# A nanobody against an Eggerthellaceae methyltransferase family protein

The site on this Eggerthellaceae methyltransferase family protein poses a mixed chemical problem. Leucines, isoleucines and aromatic rings lie among arginines and acidic residues, spread over helices, strands and loops. A binder has to cover the nonpolar surface without stranding a charge nearby. Every structure and binding effect described here is a computational prediction, not a measurement.

Target sequence: MDVMGKPDTVLDLACGSLRFERFLPDAIAYAVDACDPLVEEAGGAGPNVRFQKLDIIRILLDGGDLTEAIEAPMCDAAVCFGFMHHVPGFDRRVAVLKALVDCVRPGGHVCVSFWQFMNNGKLAEKARCTTEAACAEIGLDQDVLEENDYLIGWQNAVGAYRYCHHFTNGEVEQLAQAVSDGACAVEFFNADGRTGDMNRYCVLRRL

Starting nanobody (VHH) sequence: EVQLVESGGGLVQAGGSLRLSCVASGIDLDVGFTAWYRQPPGNERDWVATIILDLTGYADSVKGRFTVSRDNAKNTLYLQMNSLEPEDTATYYCWDGKRKIWGQGTLVTVSS

Predicted structure:
Amino acid sequence: MDVMGKPDTVLDLACGSLRFERFLPDAIAYAVDACDPLVEEAGGAGPNVRFQKLDIIRILLDGGDLTEAIEAPMCDAAVCFGFMHHVPGFDRRVAVLKALVDCVRPGGHVCVSFWQFMNNGKLAEKARCTTEAACAEIGLDQDVLEENDYLIGWQNAVGAYRYCHHFTNGEVEQLAQAVSDGACAVEFFNADGRTGDMNRYCVLRRL
Amino acid sequence: EVQLVESGGGLVQAGGSLRLSCVASGIDLDVGFTAWYRQPPGNERDWVATIILDLTGYADSVKGRFTVSRDNAKNTLYLQMNSLEPEDTATYYCWDGKRKIWGQGTLVTVSS
């Protein structure tokens, strides 16, 4: 069941095409994303959506303060779906979680998804093959990739790869523990995909 | 309006250096994947260097001589080319993986 209830205000970090907002039409949503196609595909933000263009990955790579960059009031809830696998390194993933926690009121909830693409046999085979090809094709030293880091290839472009990190249940628990001084984990569950195990979800409650 | 513009090409003697720039306008450069390619005269476009987040990779022919970098504040991709050889003569293009667009190219000619 949805432990978040029905919030009046929500932060949607890395909101994409505003898919989450469709489930909360009565809430004021503070939506954050780097993507220019978001505005064109959605036909602009609706009356209950306040959009901020923010390149979260650029801020993290530059060592910036993500909490300071987010222009939202303290919301009742925050979500971050389909994003964490693009964030390189444990410390940066913790920084995203801390920013989400900081953006909700005490007692508010944060829900984050963690992609588990290696649980699908076809996706796993593809990820292993394209990472091996990347190391061979673009001279990438395998030592720069952390455990569970993969490069997923693009169609029709030699040397075109996208960074993706596979999350284990253990890592998701470690991430939750890393923010435990500010929030407690209240639920973990698996969902999505044909077998229901393409994502691990973590629900935090700000202390 | 949305475009990539390369610059910094020119004529250089073998052993010399050049730094190419690729400035994005109308979009932010994709930190997830940007790359340099080159097209030698009369040949197909070849991959040169890629930057993915903090990770870099290079074609064998340029490894150790070329360095790719990105300056997010200037929205610019760079290619530092050292120890240039006549075989490096080509039109150099940048590629943005998010928008899947090419720049217009900048010509590098390396004389012997």

Residues are numbered sequentially along each chain, without an antibody numbering scheme. Each design makes one substitution in the binder and is compared with the best design so far, initially the starting sequence.

## CDR1 and CDR2 near the target's Arg58 and Leu61

The first design makes Val31→Ala in CDR1, where the valine rests against the target's Ile57, Arg58 and Leu61. With Val31→Ala in place, the binder is predicted to underperform the starting design by a wide margin. The model finds no reliable way to seat it on the target. Alanine lacks valine's branching methyl groups, so the likely cost is poorer coverage of this helical patch.

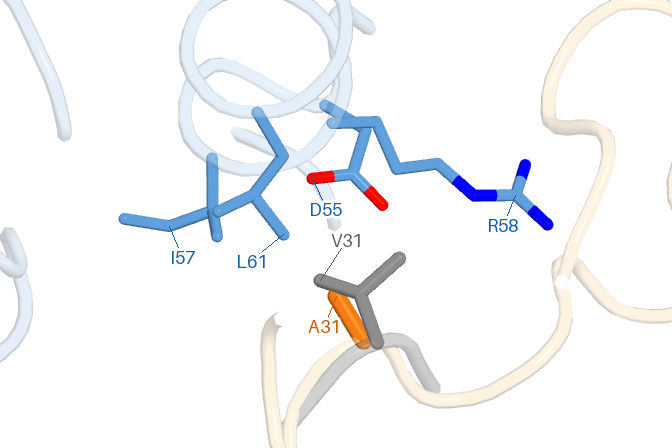
Val31→Ala beside the target's Asp55, Ile57, Arg58 and Leu61, with the old side chain in gray, the new one in orange and target residues in blue. Throughout, dashed lines are the polar contacts of just the one model drawn; the discussion ignores those that don't recur across predictions.

Asp28→Glu lengthens an acidic CDR1 side chain that lies close to the like charge of the target's Asp55. The change does not appreciably alter the binder's computed affinity, and Asp28 stays. Glutamate reaches the target's Arg58 but remains near Asp55, so it probably leaves any repulsion unresolved.

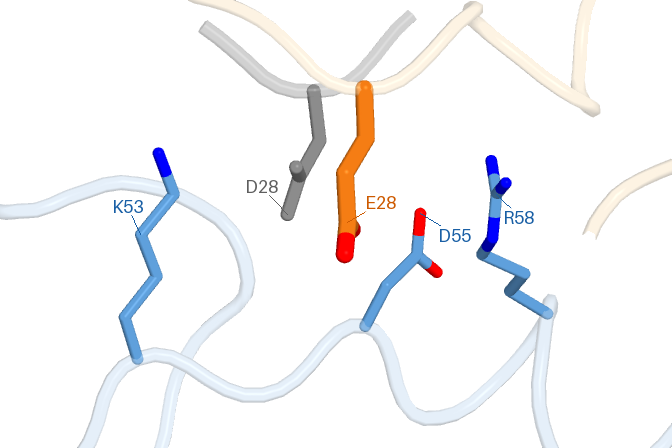
Asp28→Glu with the target's Lys53, Asp55 and Arg58.

In CDR2, Leu53→Trp replaces a leucine that nestles against the target's Leu61, Pro88 and Tyr163. The variant's predicted affinity, set against the starting design, comes out far behind, and leucine is retained. No dependable bound structure emerges. Tryptophan suits nonpolar surroundings in principle, but its rigid double ring is probably too bulky for this space.

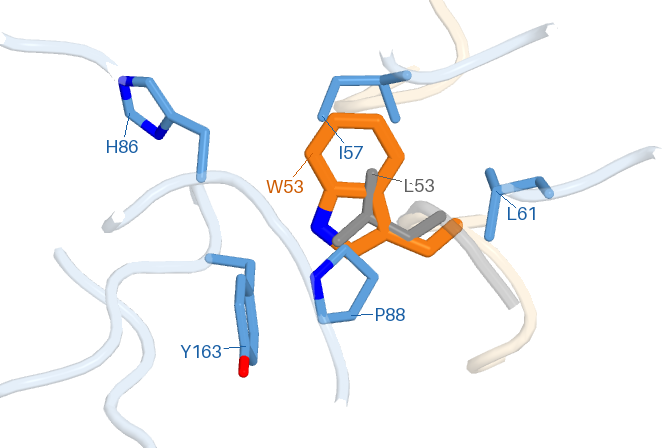
Leu53→Trp among the target's Ile57, Leu61, His86, Pro88 and Tyr163.

## CDR3 and CDR1 on the target's helix and loop faces

Lys100→Arg alters a CDR3 residue that has no steady contact with the target. Against the starting design, Lys100→Arg likely wins on binding, and this variant becomes the best design so far. The arginine only brushes the target's Trp154 and Ala160. Contacts this faint do not explain the gain, and the charge is the same as before.

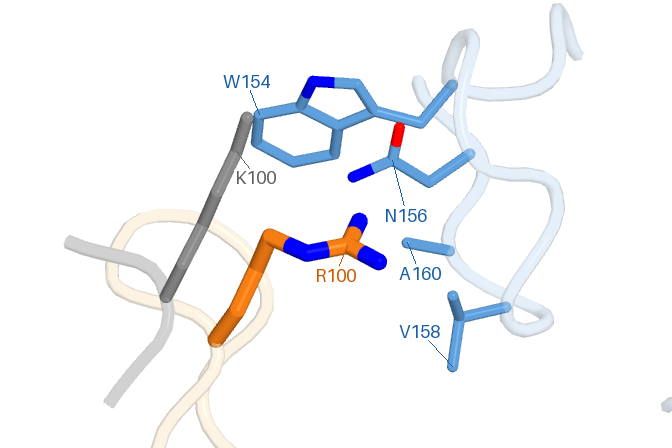
Lys100→Arg near the target's Trp154, Asn156, Val158 and Ala160.

The next design makes Val31→Ala with Arg100 present, the binder's valine still lying against the target's Ile57, Arg58 and Leu61. Grafting it onto the best design so far greatly loosens the modelled grip on the target, so Val31 stays. This time there is a bound structure to inspect, and the alanine merely grazes those same residues. That supports the inference that it is too small for the patch.

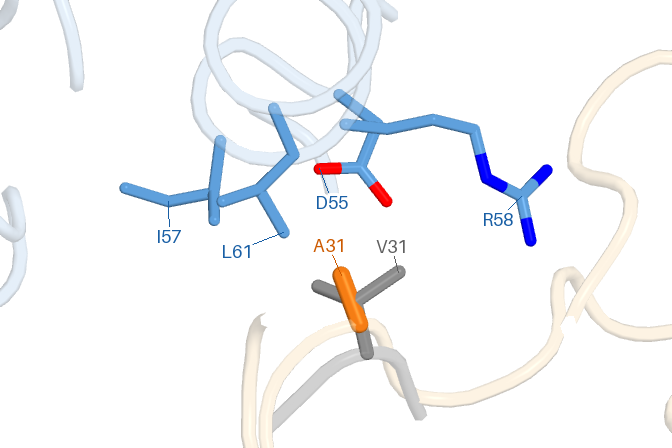
Val31→Ala in the Arg100 background, with the target's Asp55, Ile57, Arg58 and Leu61.

Gly97→Pro changes a CDR3 glycine that makes only glancing contact with the target's Trp154. It is expected to improve binding and is carried forward with Arg100. The proline ring settles against the target's Trp154 and Ala160, while the binder's Lys98 gains contact with Trp154 and its Trp95 with the target's Gly159. Proline offers a nonpolar surface that pairs well with aromatic rings, and it also restricts the backbone. It plausibly both fills space and steadies the loop.

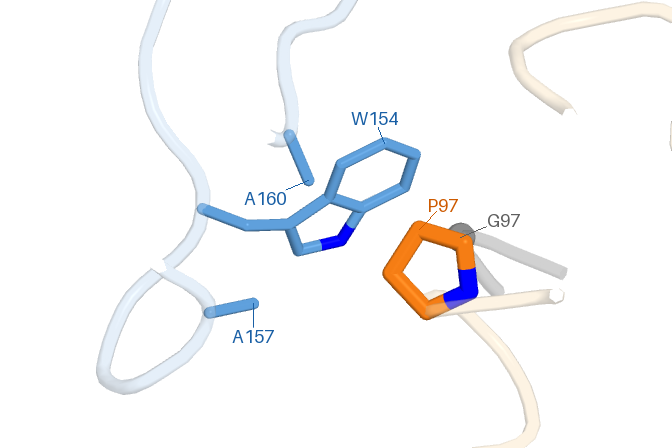
Gly97→Pro with the target's Trp154, Ala157 and Ala160.

Gly32→Glu adds an acidic side chain to CDR1 where the glycine just skims the target's Tyr161. With Gly32→Glu in place, the binder appears in the model to underperform the best design so far, and glycine is kept. The glutamate does form a salt bridge with the target's Arg162, and contact with the target's Gly159 passes from the binder's Trp95 to its Phe33. The new ion pair may not repay the cost of stripping water from a carboxylate and rearranging the nearby packing.

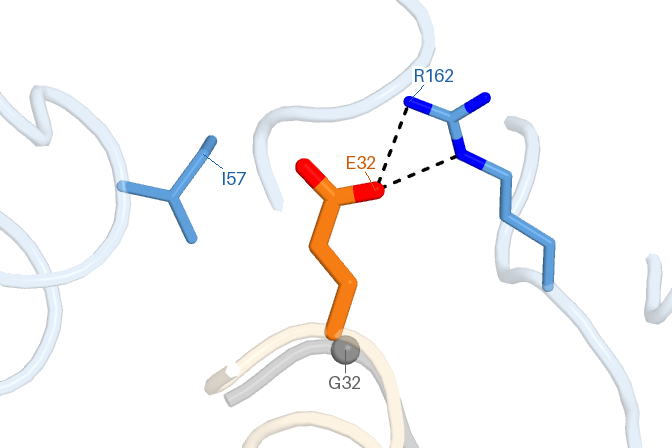
Gly32→Glu with the target's Ile57 and Arg162.

## CDR2 and CDR1 near the target's Ile138 and Arg58

Ile52→Tyr enlarges a CDR2 residue that leans on the target's Leu151. The change sharply decreases the binder's predicted affinity and is not adopted. Tyrosine touches the target's Leu140, Leu151 and Tyr163 and hydrogen-bonds to the Tyr163 backbone, but the whole binder shifts. Among other changes, its Phe33 leaves the target's Ala160 and Tyr161 for Ile138. The larger ring seems to earn its contacts by displacing the rest of the interface.

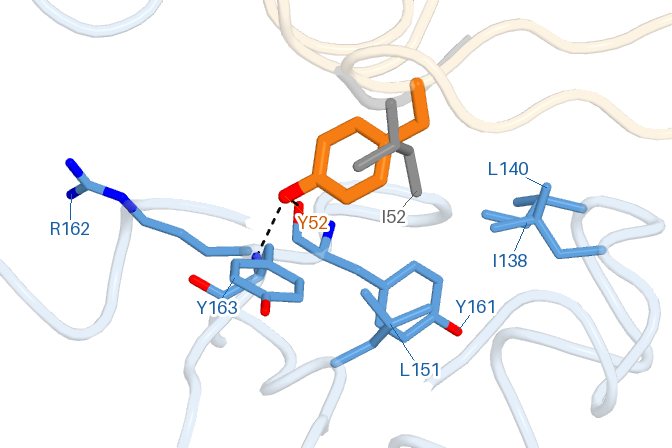
Ile52→Tyr with the target's Ile138, Leu140, Leu151, Tyr161, Arg162 and Tyr163.

Leu29→Thr puts a smaller, polar residue at a CDR1 position that only lightly touches the target's Arg58. Set against the best design so far, the variant's computed affinity comes out well behind, and Leu29 remains. Its placement on the target is uncertain. So light a contact cannot explain so large a loss; the leucine may instead help hold CDR1 in shape.

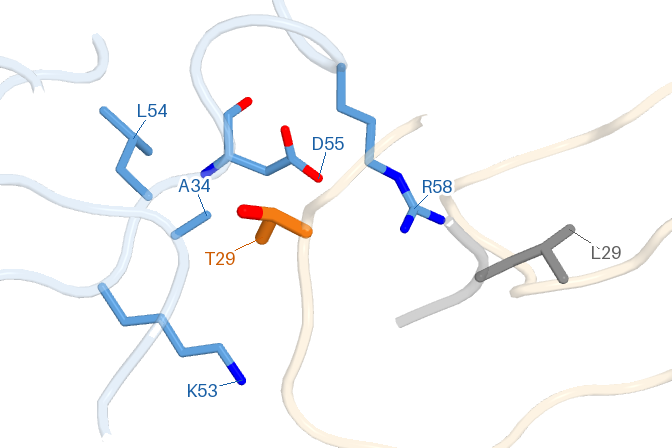
Leu29→Thr, with the variant laid onto the earlier design's pose, near the target's Lys53, Leu54, Asp55 and Arg58.

Gly57→Glu introduces a charged side chain in CDR2, where the glycine grazes the target's Ile138 and Gly139. Against the best design so far, it likely loses heavily on binding and is dropped. The model cannot place the binder with any certainty. A side chain here may crowd the target's backbone where glycine allows a close approach.

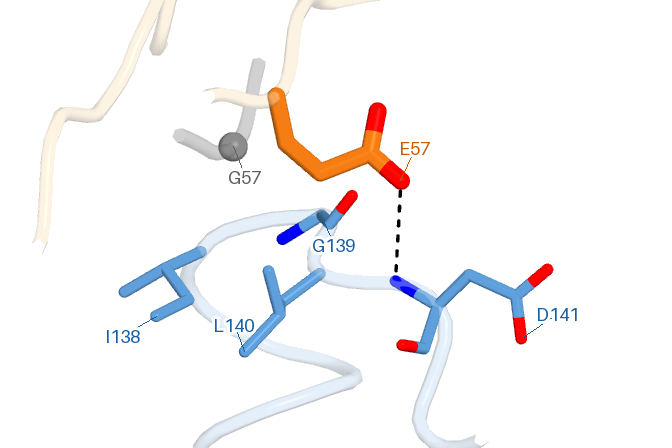
Gly57→Glu with the target's Ile138, Gly139, Leu140 and Asp141.

Gly57→Trp puts a large aromatic group in place of the same glycine, beside the target's Ile138 and Gly139. Grafting it onto the best design so far severely loosens the predicted grip, and it is also set aside. Again there is no trustworthy complex. Since tryptophan is uncharged, lack of room is a better common explanation than charge.

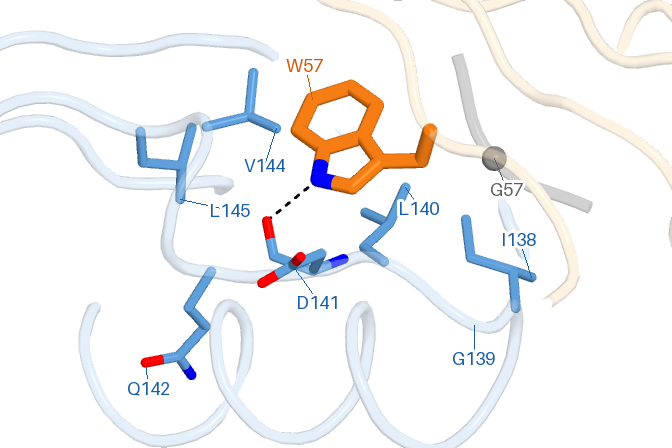
Gly57→Trp with the target's Ile138, Gly139, Leu140, Asp141, Val144 and Leu145.

Gly57→Gln gives that lightly touching glycine position a neutral, flexible side chain. It is expected to weaken binding greatly, so Gly57 stays. Glutamine lies against the target's Gly139 and Leu140, but the backbone-to-backbone hydrogen bond between the binder's Tyr58 and the target's Ile138 disappears. The binder's framework residues Trp47 and Asn72 also lose packing against the target's Glu137 and Asp62, respectively. Acidic, aromatic and neutral polar replacements all fare badly, suggesting that glycine's small size or backbone freedom lets the two chains meet.

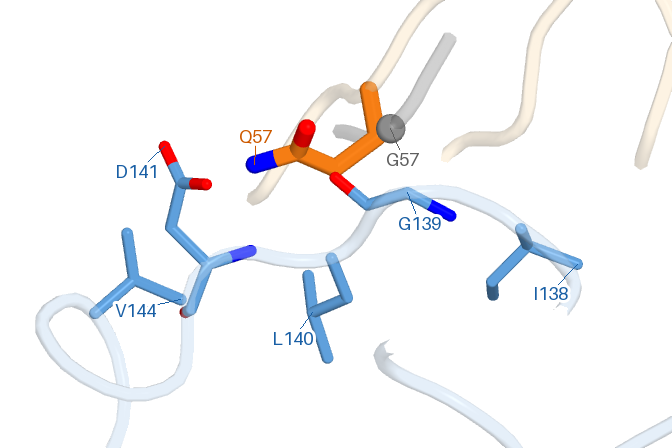
Gly57→Gln with the target's Ile138, Gly139, Leu140, Asp141 and Val144.

Val31→Leu lengthens the CDR1 side chain that sits against the target's Ile57, Arg58 and Leu61. With it in place, the binder is predicted to fall far short of the best design so far, and valine is retained. Of those target residues, leucine keeps only Ile57. The binder's Asp54 picks up the target's Leu61, but its Asp28 loses a salt bridge that it has by now formed with the target's Arg58. The binder's Leu55 and Trp95 also come away from the target's Leu140 and Gly159. Taken with the alanine results, this suggests that the patch selects for valine's size and branching as well as its nonpolar character.

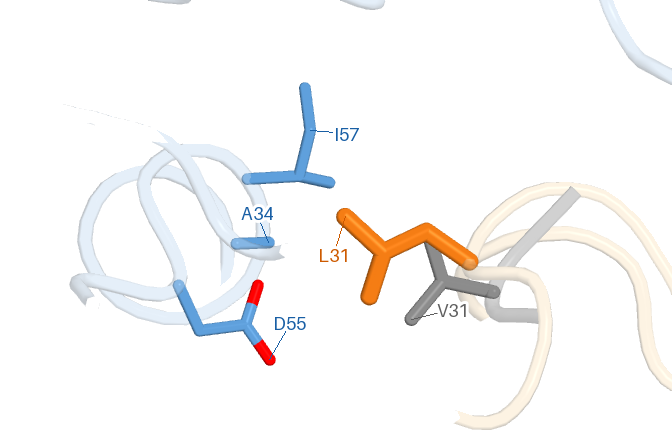
Val31→Leu, with the old binder laid onto the new pose, beside the target's Ala34, Asp55 and Ile57.

## CDR3 and the aromatic and charged contacts of CDR1 and CDR2

Arg99→Asn removes a positive charge from a CDR3 position with no lasting target contact. The change increases the binder's computed affinity and joins Pro97 and Arg100 in the best design so far. Asparagine makes no steady contact either. Over in CDR1, the binder's Leu29 regains a backbone hydrogen bond to the target's Arg58, while its Asp28 gives up the salt bridge to that arginine. The contacts offer no clear explanation, though an indirect effect through loop shape or overall charge is possible.

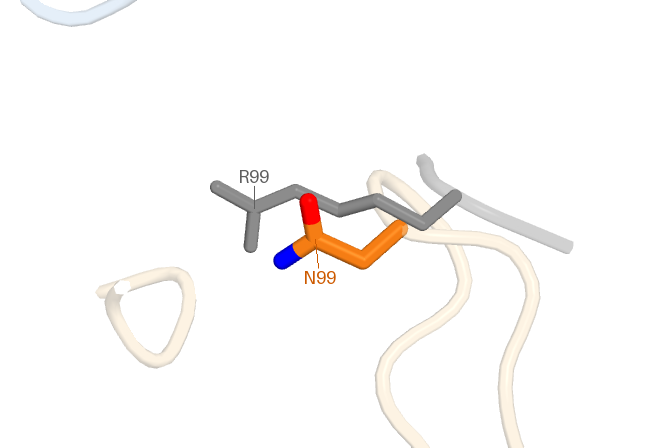
Arg99→Asn, with no target residue close enough to be drawn.

Phe33→Ile replaces a CDR1 ring that lies against the target's Ala160 and Tyr161. The variant's predicted affinity comes out behind the best design so far, so Phe33 stays. Isoleucine keeps both neighbours, and the binder's Ile52 gains contact with the target's Ile138. However, the binder loses the salt bridge from its Asp30 to the target's Arg162, the backbone hydrogen bond from its Tyr58 to Ile138, and the contact of its Trp95 with the target's Gly159. The broad, flat ring may set a spacing on which those interactions depend.

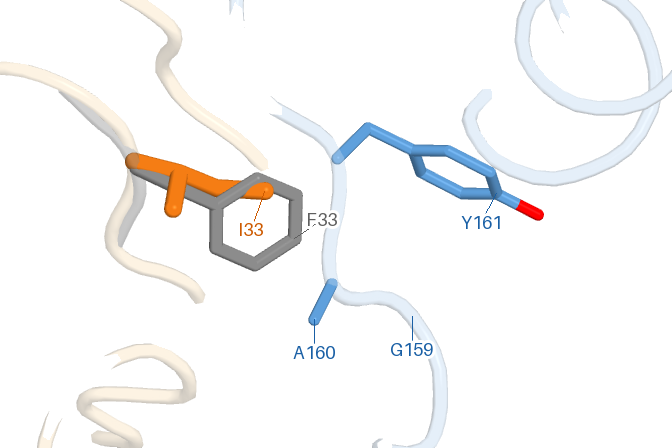
Phe33→Ile with the target's Gly159, Ala160 and Tyr161.

Arg100→Gln neutralizes the CDR3 arginine, which now just brushes the target's Asn156. Against the best design so far, it likely ties on binding, and Arg100 is kept. Glutamine has no steady target contact. The tie suggests that, in this background, neither the positive charge nor the faint contact matters much.

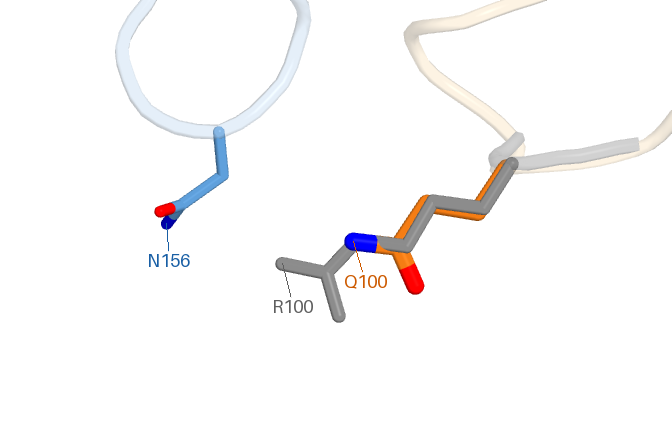
Arg100→Gln near the target's Asn156.

Asp54→Tyr replaces a CDR2 aspartate that forms a salt bridge with the target's Arg92. Grafting it onto the best design so far loosens the modelled grip, and aspartate stays. Tyrosine rests against the target's Pro88 and Arg92, but this packing apparently does not make up for the lost ion pair.

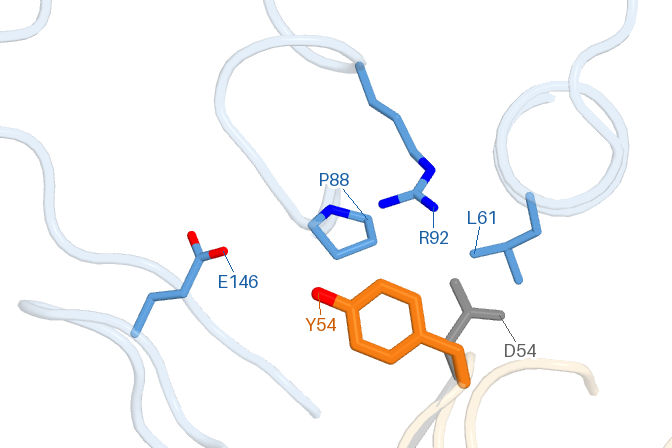
Asp54→Tyr with the target's Leu61, Pro88, Arg92 and Glu146.

## The interface as a whole

The best design overall carries Gly97→Pro, Arg99→Asn and Lys100→Arg, all in CDR3. It is predicted to bind far better than the starting design, and its interface is modelled with confidence.

Final sequence: EVQLVESGGGLVQAGGSLRLSCVASGIDLDVGFTAWYRQPPGNERDWVATIILDLTGYADSVKGRFTVSRDNAKNTLYLQMNSLEPEDTATYYCWDPKNRIWGQGTLVTVSS

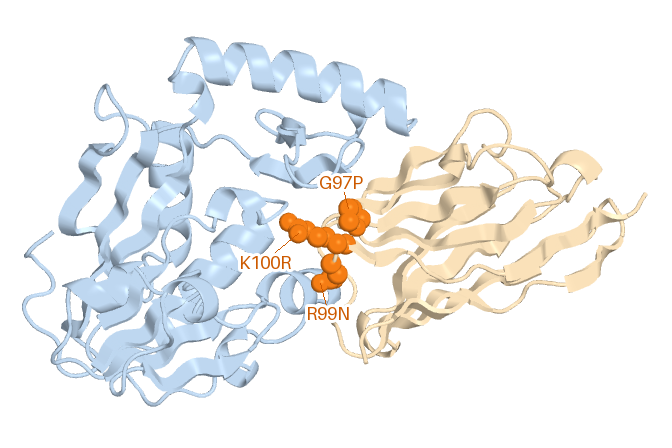
The whole final complex, with the target in pale blue, the binder in pale orange and the side chains that differ from the start as orange spheres.

The predictions favor closely fitted nonpolar side chains at the heart of this interface. The binder's Val31 suits the target's Ile57, Arg58 and Leu61; its Leu53 suits Leu61, Pro88 and Tyr163; and its Ile52 suits Leu151. They also favor the aromatic Phe33 against the target's Ala160 and Tyr161, and the rigid Pro97 against the target's Trp154 and Ala160.

Among polar contacts, the predictions favor an acid at binder position 54 facing the target's Arg92. Designs that lose the binder's Asp30 salt bridge to Arg162 or its Tyr58 backbone bond to Ile138 fare worse, although those contacts are not tested in isolation. Binder positions 28 and 100 tolerate some variation, and asparagine is preferred to arginine at 99 for reasons the contacts leave open.

The changes to avoid, by these predictions, are adding a side chain at the binder's Gly57, adding an acid at Gly32, putting bulky rings at 52 or 53, resizing Val31, and trading Leu29 for a small polar residue. A new contact is poor evidence of progress when it displaces those the binder already makes.